# Shaping a nanobody against a bacterial thioredoxin-family protein

The target is a thioredoxin-family protein from Betaproteobacteria.

Target sequence: MTINKIAQGLHRLLLASLLVLGLAQAALAEPARAYTDAAFKAAMAEGKAVLVEVHADWCPACKKQAPLLDALSQEAPYTTIVRFRVDFDQPGTALKTLKVNSQASLLLFKGNKEIARSAFDLDPRSIRTMLAKAG

The starting binder is a 117-residue nanobody: EVQLVESGGGLVQPGGSLRLSCVGSGRIESLESVGWYRQAPGQEPEFLARIMSDGETYYADSVKGRFTISRDLAKSTVYLQMDYLKPEDTAVYYCNARYFNSPDGAWGQGTQVTVSS

Predicted complex (target, then binder):
């Protein structure tokens, strides 16, 4: 086997490796959308799992919780969960509709019903366990 | 549970000013934050302003430039200075405290502000 044939083989292996690495890019979950009753009801009617996050900009627990949710949402089982964010200080009807009285609350829905909720959960293992109930 | 008492409400003409006080029963720097809300008849409470334990402040867009939140730690008091008042500012004004790492909070009883010619 000539040196040129070995170099061609290595070139094809490098190109194939680059192609595989490019194809292995993980899909990113969408960020949480602003909550509206209409969008929430539409997602529920489509049979999707839905996470509602109650957030306030001044809230230290919310600031810690948000990046945990973003990171967990990138895990493959959870990338299809539709995420909504409620502004605790300008919630419209959301807090009454959802019966929530605290920032840093998480509510999980599937099958047209609420299947879990928590307040001030900042433990990624606990949040993962809750999200797993949707799937 | 912290007790909060609002005062300083009253009747004022459009363009006037009022300063509301919220006196806490304990040290307000031990609270995560103290904020002001208002509620007009038949409406949901509206967030106005909040001061954090470290002194950082937050304002609703509807009141920026007209309302100022401040505090006096020695008096265990949070203030809302309201300038250039309009008839639409007519409401009951409430202060609210939030505790560290807790869903719990406390509300005061409210003080009426009426802006009328």
């Amino acid at each position: 086997m000539t040196i040129n044939k070995i170099a061609q083989g290595l070139h094809r292996l490098l190109l194939a490796s680059l192609l595989v690495l490019g194809l292995a890019q993980a899909a990113l979950a969408e960020p949480a959308r602003a909550y509206t009753d209409a969008a929430f009801k539409a997602a529920m009617a489509e049979g999707k799992a839905v996470l509602v996050e109650v957030h306030a900009d001044w809230c230290p627990a919310c600031k810690k919780q948000a990046p945990l949710l973003d990171a967990l949402s990138q895990e493959a089982p959870y990338t299809t969960i539709v995420r909504f964010r409620v502004d605790f200080d300008q919630p419209g009807t959301a807090l009454k509709t959802l019966k929530v009285n605290s920032q840093a609350s998480l509510l999980l829905f599937k099958g047209n019903k609420e299947i879990a909720r928590s307040a001030f959960d900042l433990d990624p293992r606990s949040i993962r366990t809750m999200l797993a109930k949707a799937g | 549970e912290v007790q909060l008492v609002e005062s300083g409400g009253g009747l004022v003409q459009p363009g006037g000013s009022l300063r509301l006080s919220c006196v806490g029963s304990g040290r307000i720097e031990s609270l995560e934050s103290v904020g002001w809300y208002r509620q007009a008849p038949g409406q949901e409470p509206e967030f106005l302003a909040r001061i954090m334990s470290d002194g950082e402040t937050y304002y609703a867009d509807s009141v920026k430039g007209r309302f100022t939140i401040s505090r006096d730690l020695a008096k265990s008091t949070v203030y809302l200075q309201m300038d250039y008042l309009k008839p639409e500012d007519t409401a009951v004004y409430y202060c609210n405290a939030r505790y560290f790492n807790s869903p719990d909070g406390a509300w005061g009883q409210g003080t009426q502000v009426t802006v009328s010619s």

The site lies around the target's Trp58-Cys59-Pro60-Ala61 stretch, where a loop runs into a helix. Nearby are Phe88, Asp89 and Lys96, a loop bearing Asn101 and Gln103, and a hydrophobic group of Ala119, Phe120 and Leu122.

All structures and binding effects here come from computation, not experiment. Numbering runs sequentially along each chain, without an antibody scheme. Every change is to the nanobody, and each candidate is built on and compared with the reference, the best design so far.

## Candidate 1: Gln50 and Ala102

We begin with glutamine in place of Arg50 and alanine in place of Ser102. Arg50, in CDR2, packs against the target's Trp58, while Ser102, in CDR3, only grazes its Gln103 and Phe120.

The pair is predicted to diminish binding sharply and is dropped. No reliable pose emerges, so there are no new contacts to read. Glutamine lacks the flat, charged group that suits arginine to an aromatic neighbour, a plausible cause, though the two changes cannot be separated.

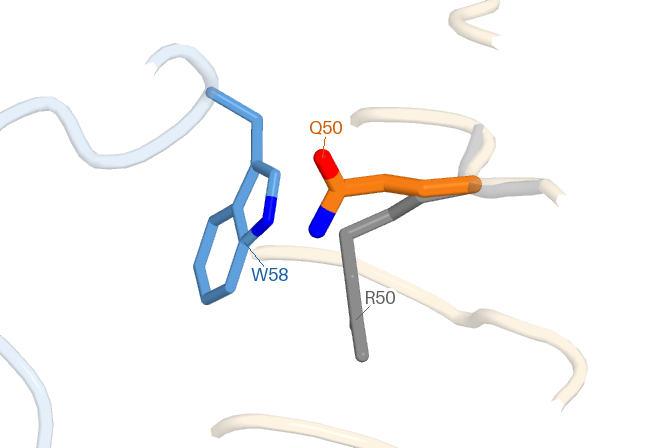
Glutamine in place of Arg50, laid onto the earlier pose near the target's Trp58, with the old side chain gray, the new one orange and target residues blue. Dashes in these pictures mark polar contacts in a single prediction; the text goes by what most predictions agree on, which may be fewer bonds.

## Candidate 2: Trp50 and Phe58

This candidate has tryptophan in place of Arg50 and phenylalanine in place of Tyr58. Both CDR2 residues lie against the target's Trp58, and the tyrosine also hydrogen-bonds to its Lys63.

The modelled interaction gets much weaker, and the starting design stays. The complex cannot be placed with confidence. Tryptophan brings bulk without charge and phenylalanine lacks the hydroxyl, and either could be responsible.

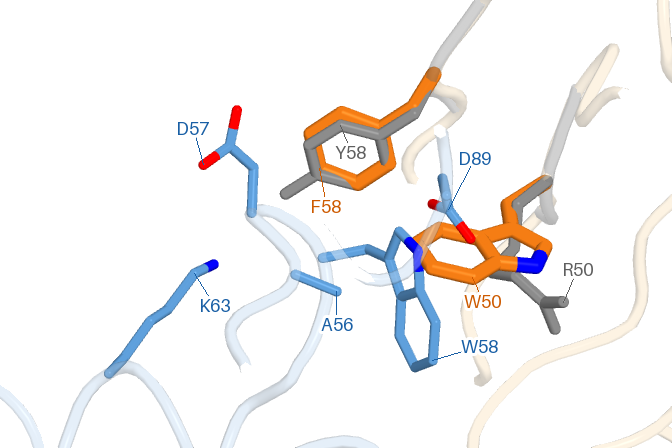
Tryptophan in place of Arg50 and phenylalanine in place of Tyr58, overlaid on the earlier pose with the target's Trp58, Lys63 and Asp89.

## Candidate 3: Ile52 and Phe101

Here we have isoleucine in place of Met52 and phenylalanine in place of Asn101. The CDR2 methionine touches the target's Trp58 and Pro60, and the CDR3 asparagine just brushes its Phe120.

This is expected to be a stronger binder and becomes the reference. Ile52 keeps only the Trp58 contact, while Phe101 rests on the target's Pro60, Ala61 and Leu122. A ring probably covers that nonpolar patch better than a small amide, although Ile52 may share the credit.

Elsewhere, the binder's Arg50 gains a salt bridge to the target's Asp89, and its Glu32 now packs against Trp58 and hydrogen-bonds to Gln103. The binder's Tyr37 loses a hydrogen bond to Asp89, and its Arg98 leaves Trp58.

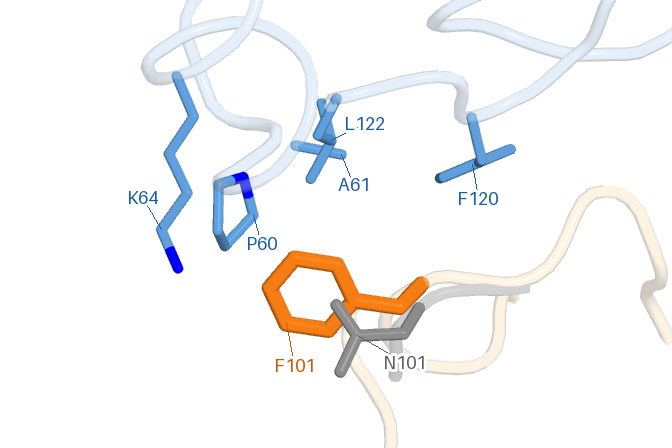
Phenylalanine in place of Asn101, with the target's Pro60, Ala61, Lys64, Phe120 and Leu122.

## Candidate 4: Thr50 and His58

Next come threonine in place of Arg50 and histidine in place of Tyr58. Both old residues contact the target's Trp58, and the arginine pairs with its Asp89.

A far weaker binder is expected, so neither change is kept. There is no dependable pose, but threonine is short and neutral and could not replace the salt bridge. The smaller histidine ring may add to the loss.

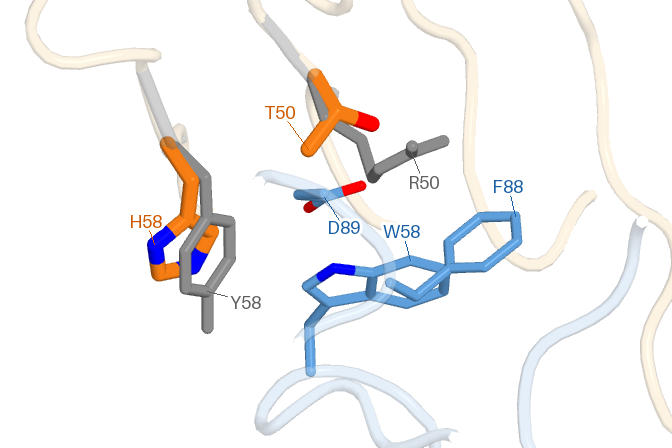
Threonine in place of Arg50 and histidine in place of Tyr58, set on the earlier pose with the target's Trp58, Phe88 and Asp89.

## Candidate 5: Leu52 and Arg103

The changes are leucine in place of Ile52, which touches the target's Trp58, and arginine in place of Pro103, a CDR3 residue lying on the target's Phe120.

Together they are predicted to diminish binding greatly, and both are discarded. The model finds no convincing arrangement. Losing proline may loosen CDR3 while putting a charge on a hydrophobic surface, and leucine's different branching could also matter.

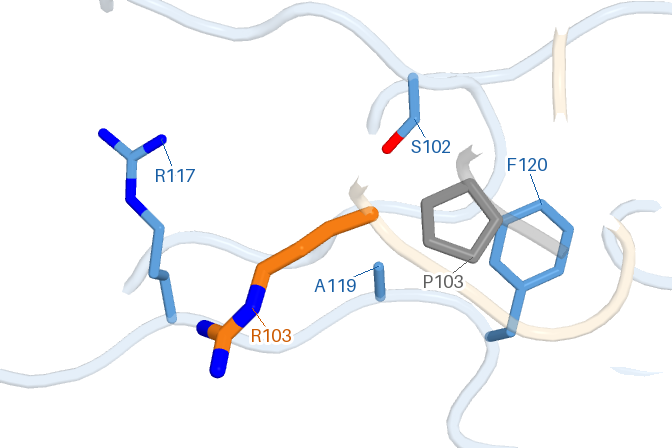
Arginine in place of Pro103, near the target's Ser102, Arg117, Ala119 and Phe120.

## Candidate 6: Gly50 and Asp100

This one carries glycine in place of Arg50 and aspartate in place of Phe100. Arg50 engages the target's Trp58 and Asp89, and Phe100, in CDR3, sits against its Pro60.

The modelled interaction weakens severely, leaving the reference as it is. No trustworthy pose remains. Glycine removes a whole side chain and aspartate offers charge to a nonpolar proline ring, so both are suspects.

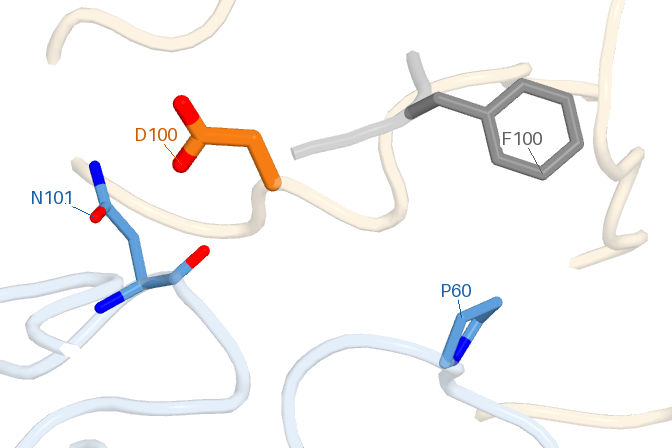
Aspartate in place of Phe100, superposed on the earlier pose with the target's Pro60 and Asn101.

## Candidate 7: Tyr53 and Gly56

Now we have tyrosine in place of Ser53 and glycine in place of Glu56. Neither CDR2 residue has a steady contact with the target.

The pair is predicted to boost binding, and both are carried forward. Tyr53 reaches the target's Pro60, while Gly56 makes no lasting contact. Aromatic rings pack well against proline, which may explain the gain, but glycine could also help the loop turn.

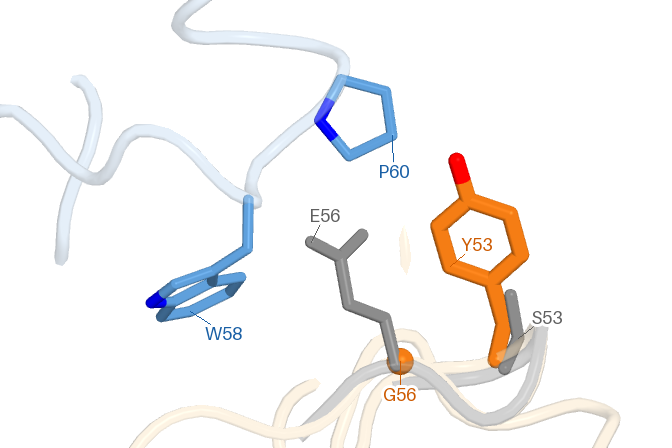
Tyrosine in place of Ser53 and glycine in place of Glu56, with the target's Trp58 and Pro60.

## Candidate 8: Asn105

The only change is asparagine in place of Gly105, a CDR3 residue with no consistent target contact.

The modelled interaction gets stronger, and this becomes the reference. Asn105 merely skims the target's Asn101, but the binder's Arg98 gains packing against the target's Phe88, while its Ser33 loses contact with Trp58. The benefit may be indirect, with a less flexible residue helping CDR3 position Arg98.

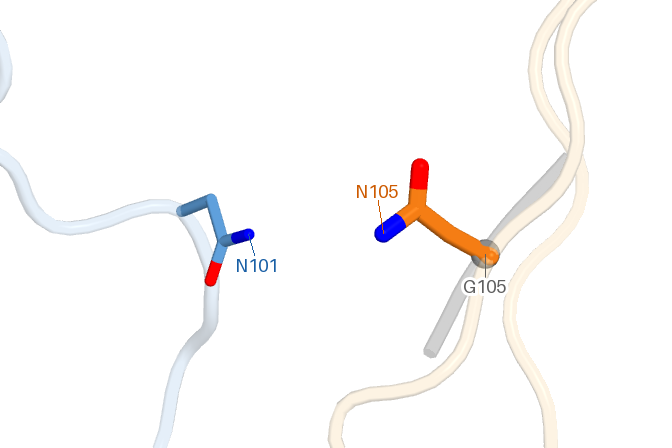
Asparagine in place of Gly105, beside the target's Asn101.

## Candidate 9: Tyr98 and Asn101

Within CDR3, this candidate has tyrosine in place of Arg98 and asparagine in place of Phe101. Arg98 packs against the target's Phe88 and hydrogen-bonds to its Gln103 and the backbone of its Asn101. Phe101 covers the target's Pro60, Ala61, Lys64 and Leu122.

It is expected to be a much weaker binder and is set aside. Tyr98 keeps the Phe88 contact but neither hydrogen bond, and the new asparagine only grazes the target's Ala61 and Phe120. Polar anchoring and hydrophobic cover disappear together, which probably explains the size of the loss.

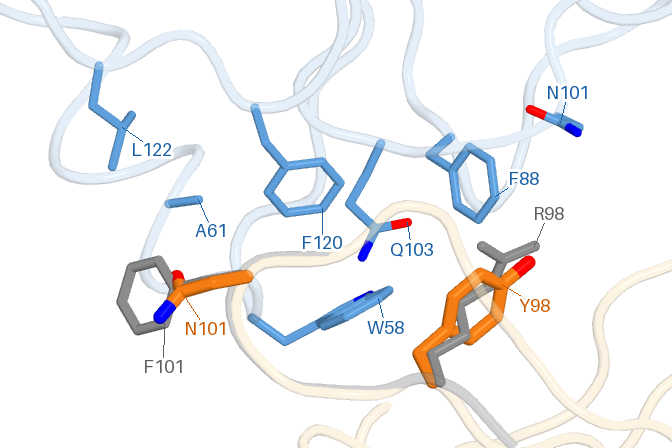
Tyrosine in place of Arg98 and asparagine in place of Phe101, among target residues including Ala61, Phe88, Asn101, Gln103 and Phe120.

## Candidate 10: Trp98 and Pro102

Here CDR3 takes tryptophan in place of Arg98 and proline in place of Ser102. The arginine contacts the target's Phe88, Asn101 and Gln103, and the serine lightly touches its Phe120.

These changes are predicted to diminish binding steeply and are not retained. The pose is too uncertain to interpret. Tryptophan is unlikely to reproduce arginine's hydrogen bonds, and proline may distort the loop.

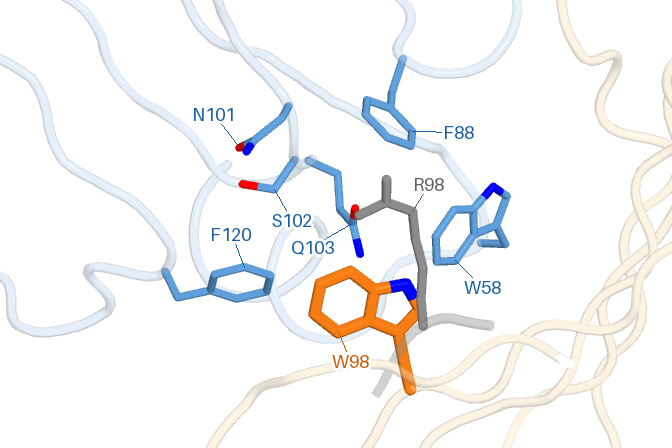
Tryptophan in place of Arg98, with target residues including Trp58, Phe88, Asn101 and Gln103.

## Candidate 11: Phe53 and Phe59

Two CDR2 hydroxyls go, with phenylalanine in place of both Tyr53 and Tyr59. The first lies on the target's Pro60, and the second hardly reaches its Gln90.

The modelled interaction is essentially unchanged, so the reference keeps its tyrosines. Phe53 still packs against Pro60, and Phe59 has no steady contact. The ring at 53 seems to matter more than its hydroxyl.

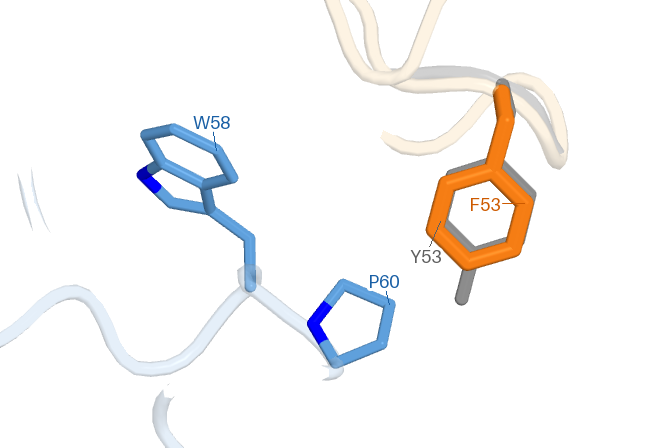
Phenylalanine in place of Tyr53, with the target's Trp58 and Pro60.

## Candidate 12: Met52 and Asn101

Two starting residues return, methionine in place of Ile52 and asparagine in place of Phe101. Ile52 contacts the target's Trp58, and Phe101 its Pro60, Ala61, Lys64 and Leu122.

A weaker binder is expected, and the reference stands. Met52 still meets Trp58, but the asparagine only brushes the target's Ala61 and Phe120. The binder's Glu32 also loses Trp58, and its Phe100 loses Pro60. The contacts point toward the missing ring, though these two changes again travel together.

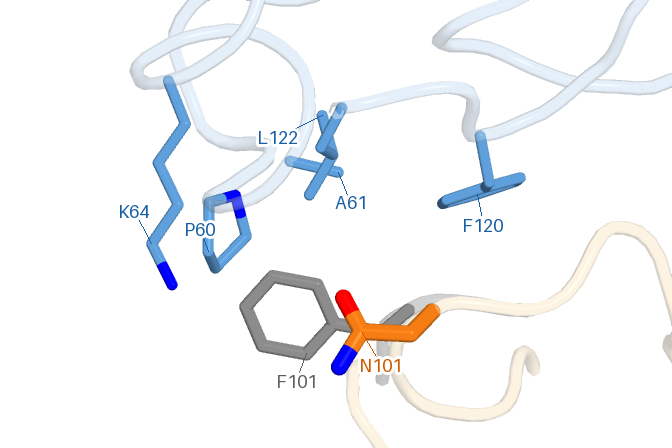
Asparagine in place of Phe101, with the target's Pro60, Ala61, Lys64, Phe120 and Leu122.

## Candidate 13: Ser50

This candidate has just serine in place of Arg50, the partner of the target's Trp58 and Asp89.

That alone is predicted to diminish binding drastically, and arginine stays. No credible pose is found. Serine presumably offers neither the reach nor the charge needed, and here no second change can share the blame.

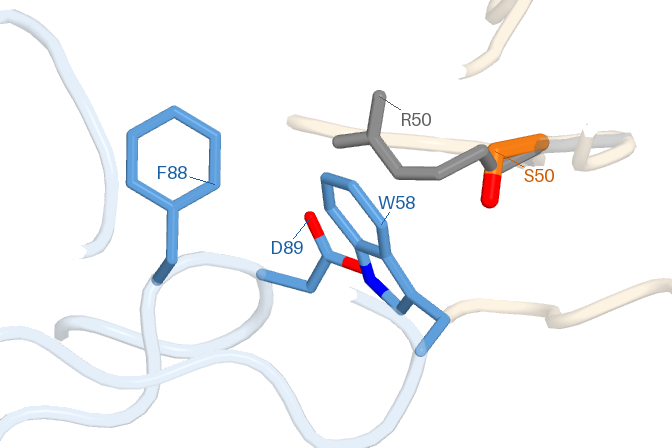
Serine in place of Arg50, laid onto the earlier pose with the target's Trp58, Phe88 and Asp89.

## Candidate 14: Lys50

With lysine in place of Arg50, the residue contacting the target's Trp58 and Asp89 keeps its positive charge.

The modelled interaction gets far weaker, and lysine is not adopted. Lys50 retains both the packing and the salt bridge, although the binder's Arg98 loses its hydrogen bond to the target's Gln103. These contacts do not fully explain so large a drop. Arginine's flat guanidinium group may hold a geometry that a simple amine cannot.

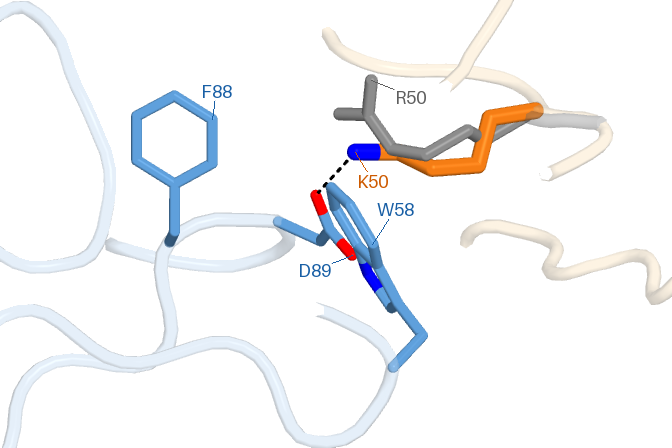
Lysine in place of Arg50, with the target's Trp58, Phe88 and Asp89.

## Candidate 15: Leu52 and Gly105

The changes are leucine in place of Ile52, which lies against the target's Trp58, and glycine in place of Asn105, which skims the target's Asn101.

This is expected to be a much weaker binder and goes no further. Leu52 keeps the Trp58 contact and Gly105 has no steady partner, while the binder's Arg98 loses the target's Phe88 and Asn101 backbone. That fits a supporting role for Asn105. The loss exceeds the earlier gain from Asn105, so leucine may contribute too.

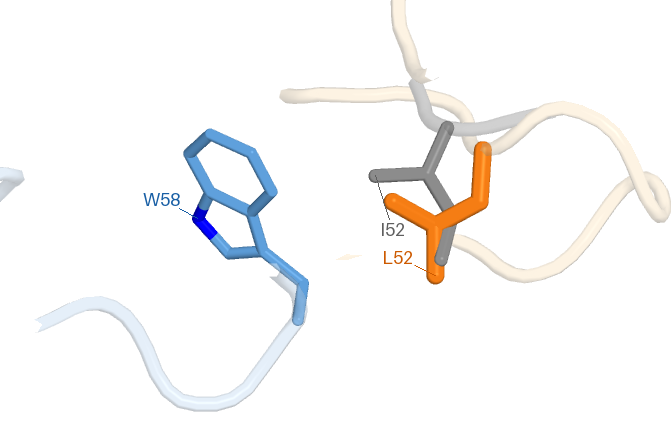
Leucine in place of Ile52, beside the target's Trp58.

## Candidate 16: Lys98 and Tyr101

This candidate has lysine in place of Arg98 and tyrosine in place of Phe101. The arginine contacts the target's Phe88, Asn101 and Gln103, and the phenylalanine its Pro60, Ala61, Lys64 and Leu122.

The pair is predicted to diminish binding and is not kept. Lys98 holds on to Phe88 but loses both hydrogen bonds. Tyr101 still covers Pro60, Ala61 and Leu122 and now hydrogen-bonds to Lys64. Lysine looks the likelier cause, but tyrosine is not tested alone.

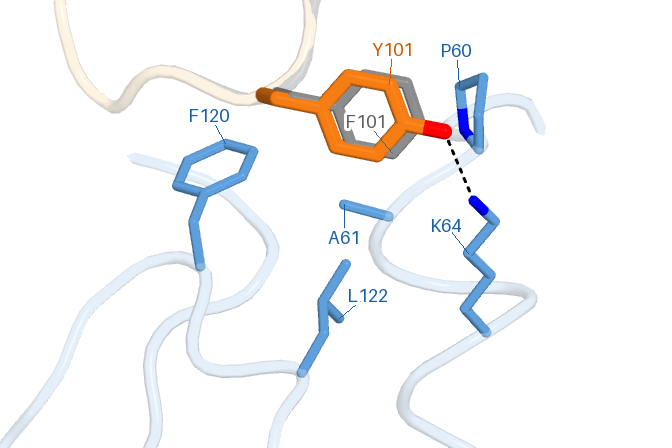
Tyrosine in place of Phe101, with the target's Pro60, Ala61, Lys64, Phe120 and Leu122.

## The resulting design

The best design overall is candidate 8, which adds Ile52, Tyr53, Gly56, Phe101 and Asn105 to the starting nanobody. It is expected to be a far stronger binder than the start, and its interface is modelled with confidence.

Final sequence: EVQLVESGGGLVQPGGSLRLSCVGSGRIESLESVGWYRQAPGQEPEFLARIIYDGGTYYADSVKGRFTISRDLAKSTVYLQMDYLKPEDTAVYYCNARYFFSPDNAWGQGTQVTVSS

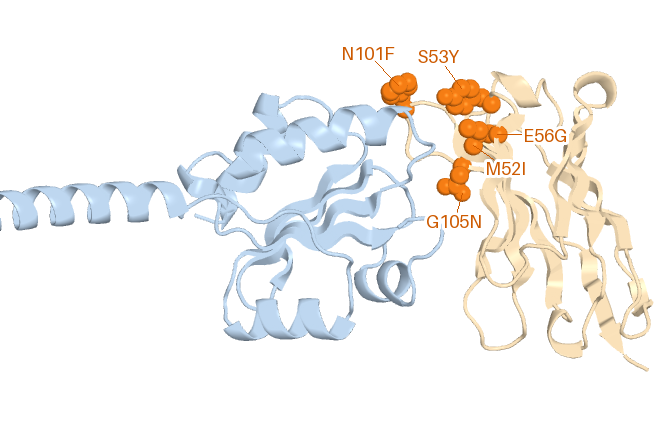
The whole final complex, with the target pale blue, the binder pale orange and side chains that differ from the start as orange spheres.

## What this target wants from a binder

The predictions favor close packing around the target's Trp58 and Pro60. The binder's Ile52 and Tyr58 lie against Trp58, and aromatic rings at 53, 100 and 101 gather around Pro60, with Phe101 extending over Ala61, Lys64 and Leu122. Tyrosine and phenylalanine appear equally suitable at 53. The binder's Pro103 covers the target's Ala119 and Phe120.

They also favor two arginines in the binder. Arg50 joins the target's Trp58 and Asp89, and even lysine substitutes poorly. Arg98 combines packing on the target's Phe88 with hydrogen bonds to its Gln103 and Asn101 backbone, apparently helped by asparagine rather than glycine at binder position 105. Three unchanged binder residues complete the interface: Glu32 meets Trp58, Pro60 and Gln103, the framework's Glu44 pairs with Lys96, and Phe47 rests against Asp89.

The clearest thing to avoid is replacing Arg50. On the less direct evidence of paired changes, the predictions also disfavor replacing Arg98 or Tyr58, using leucine at 52, and putting polar or charged side chains such as Asp100, Asn101 or Arg103 where the binder faces the target's hydrophobic surface.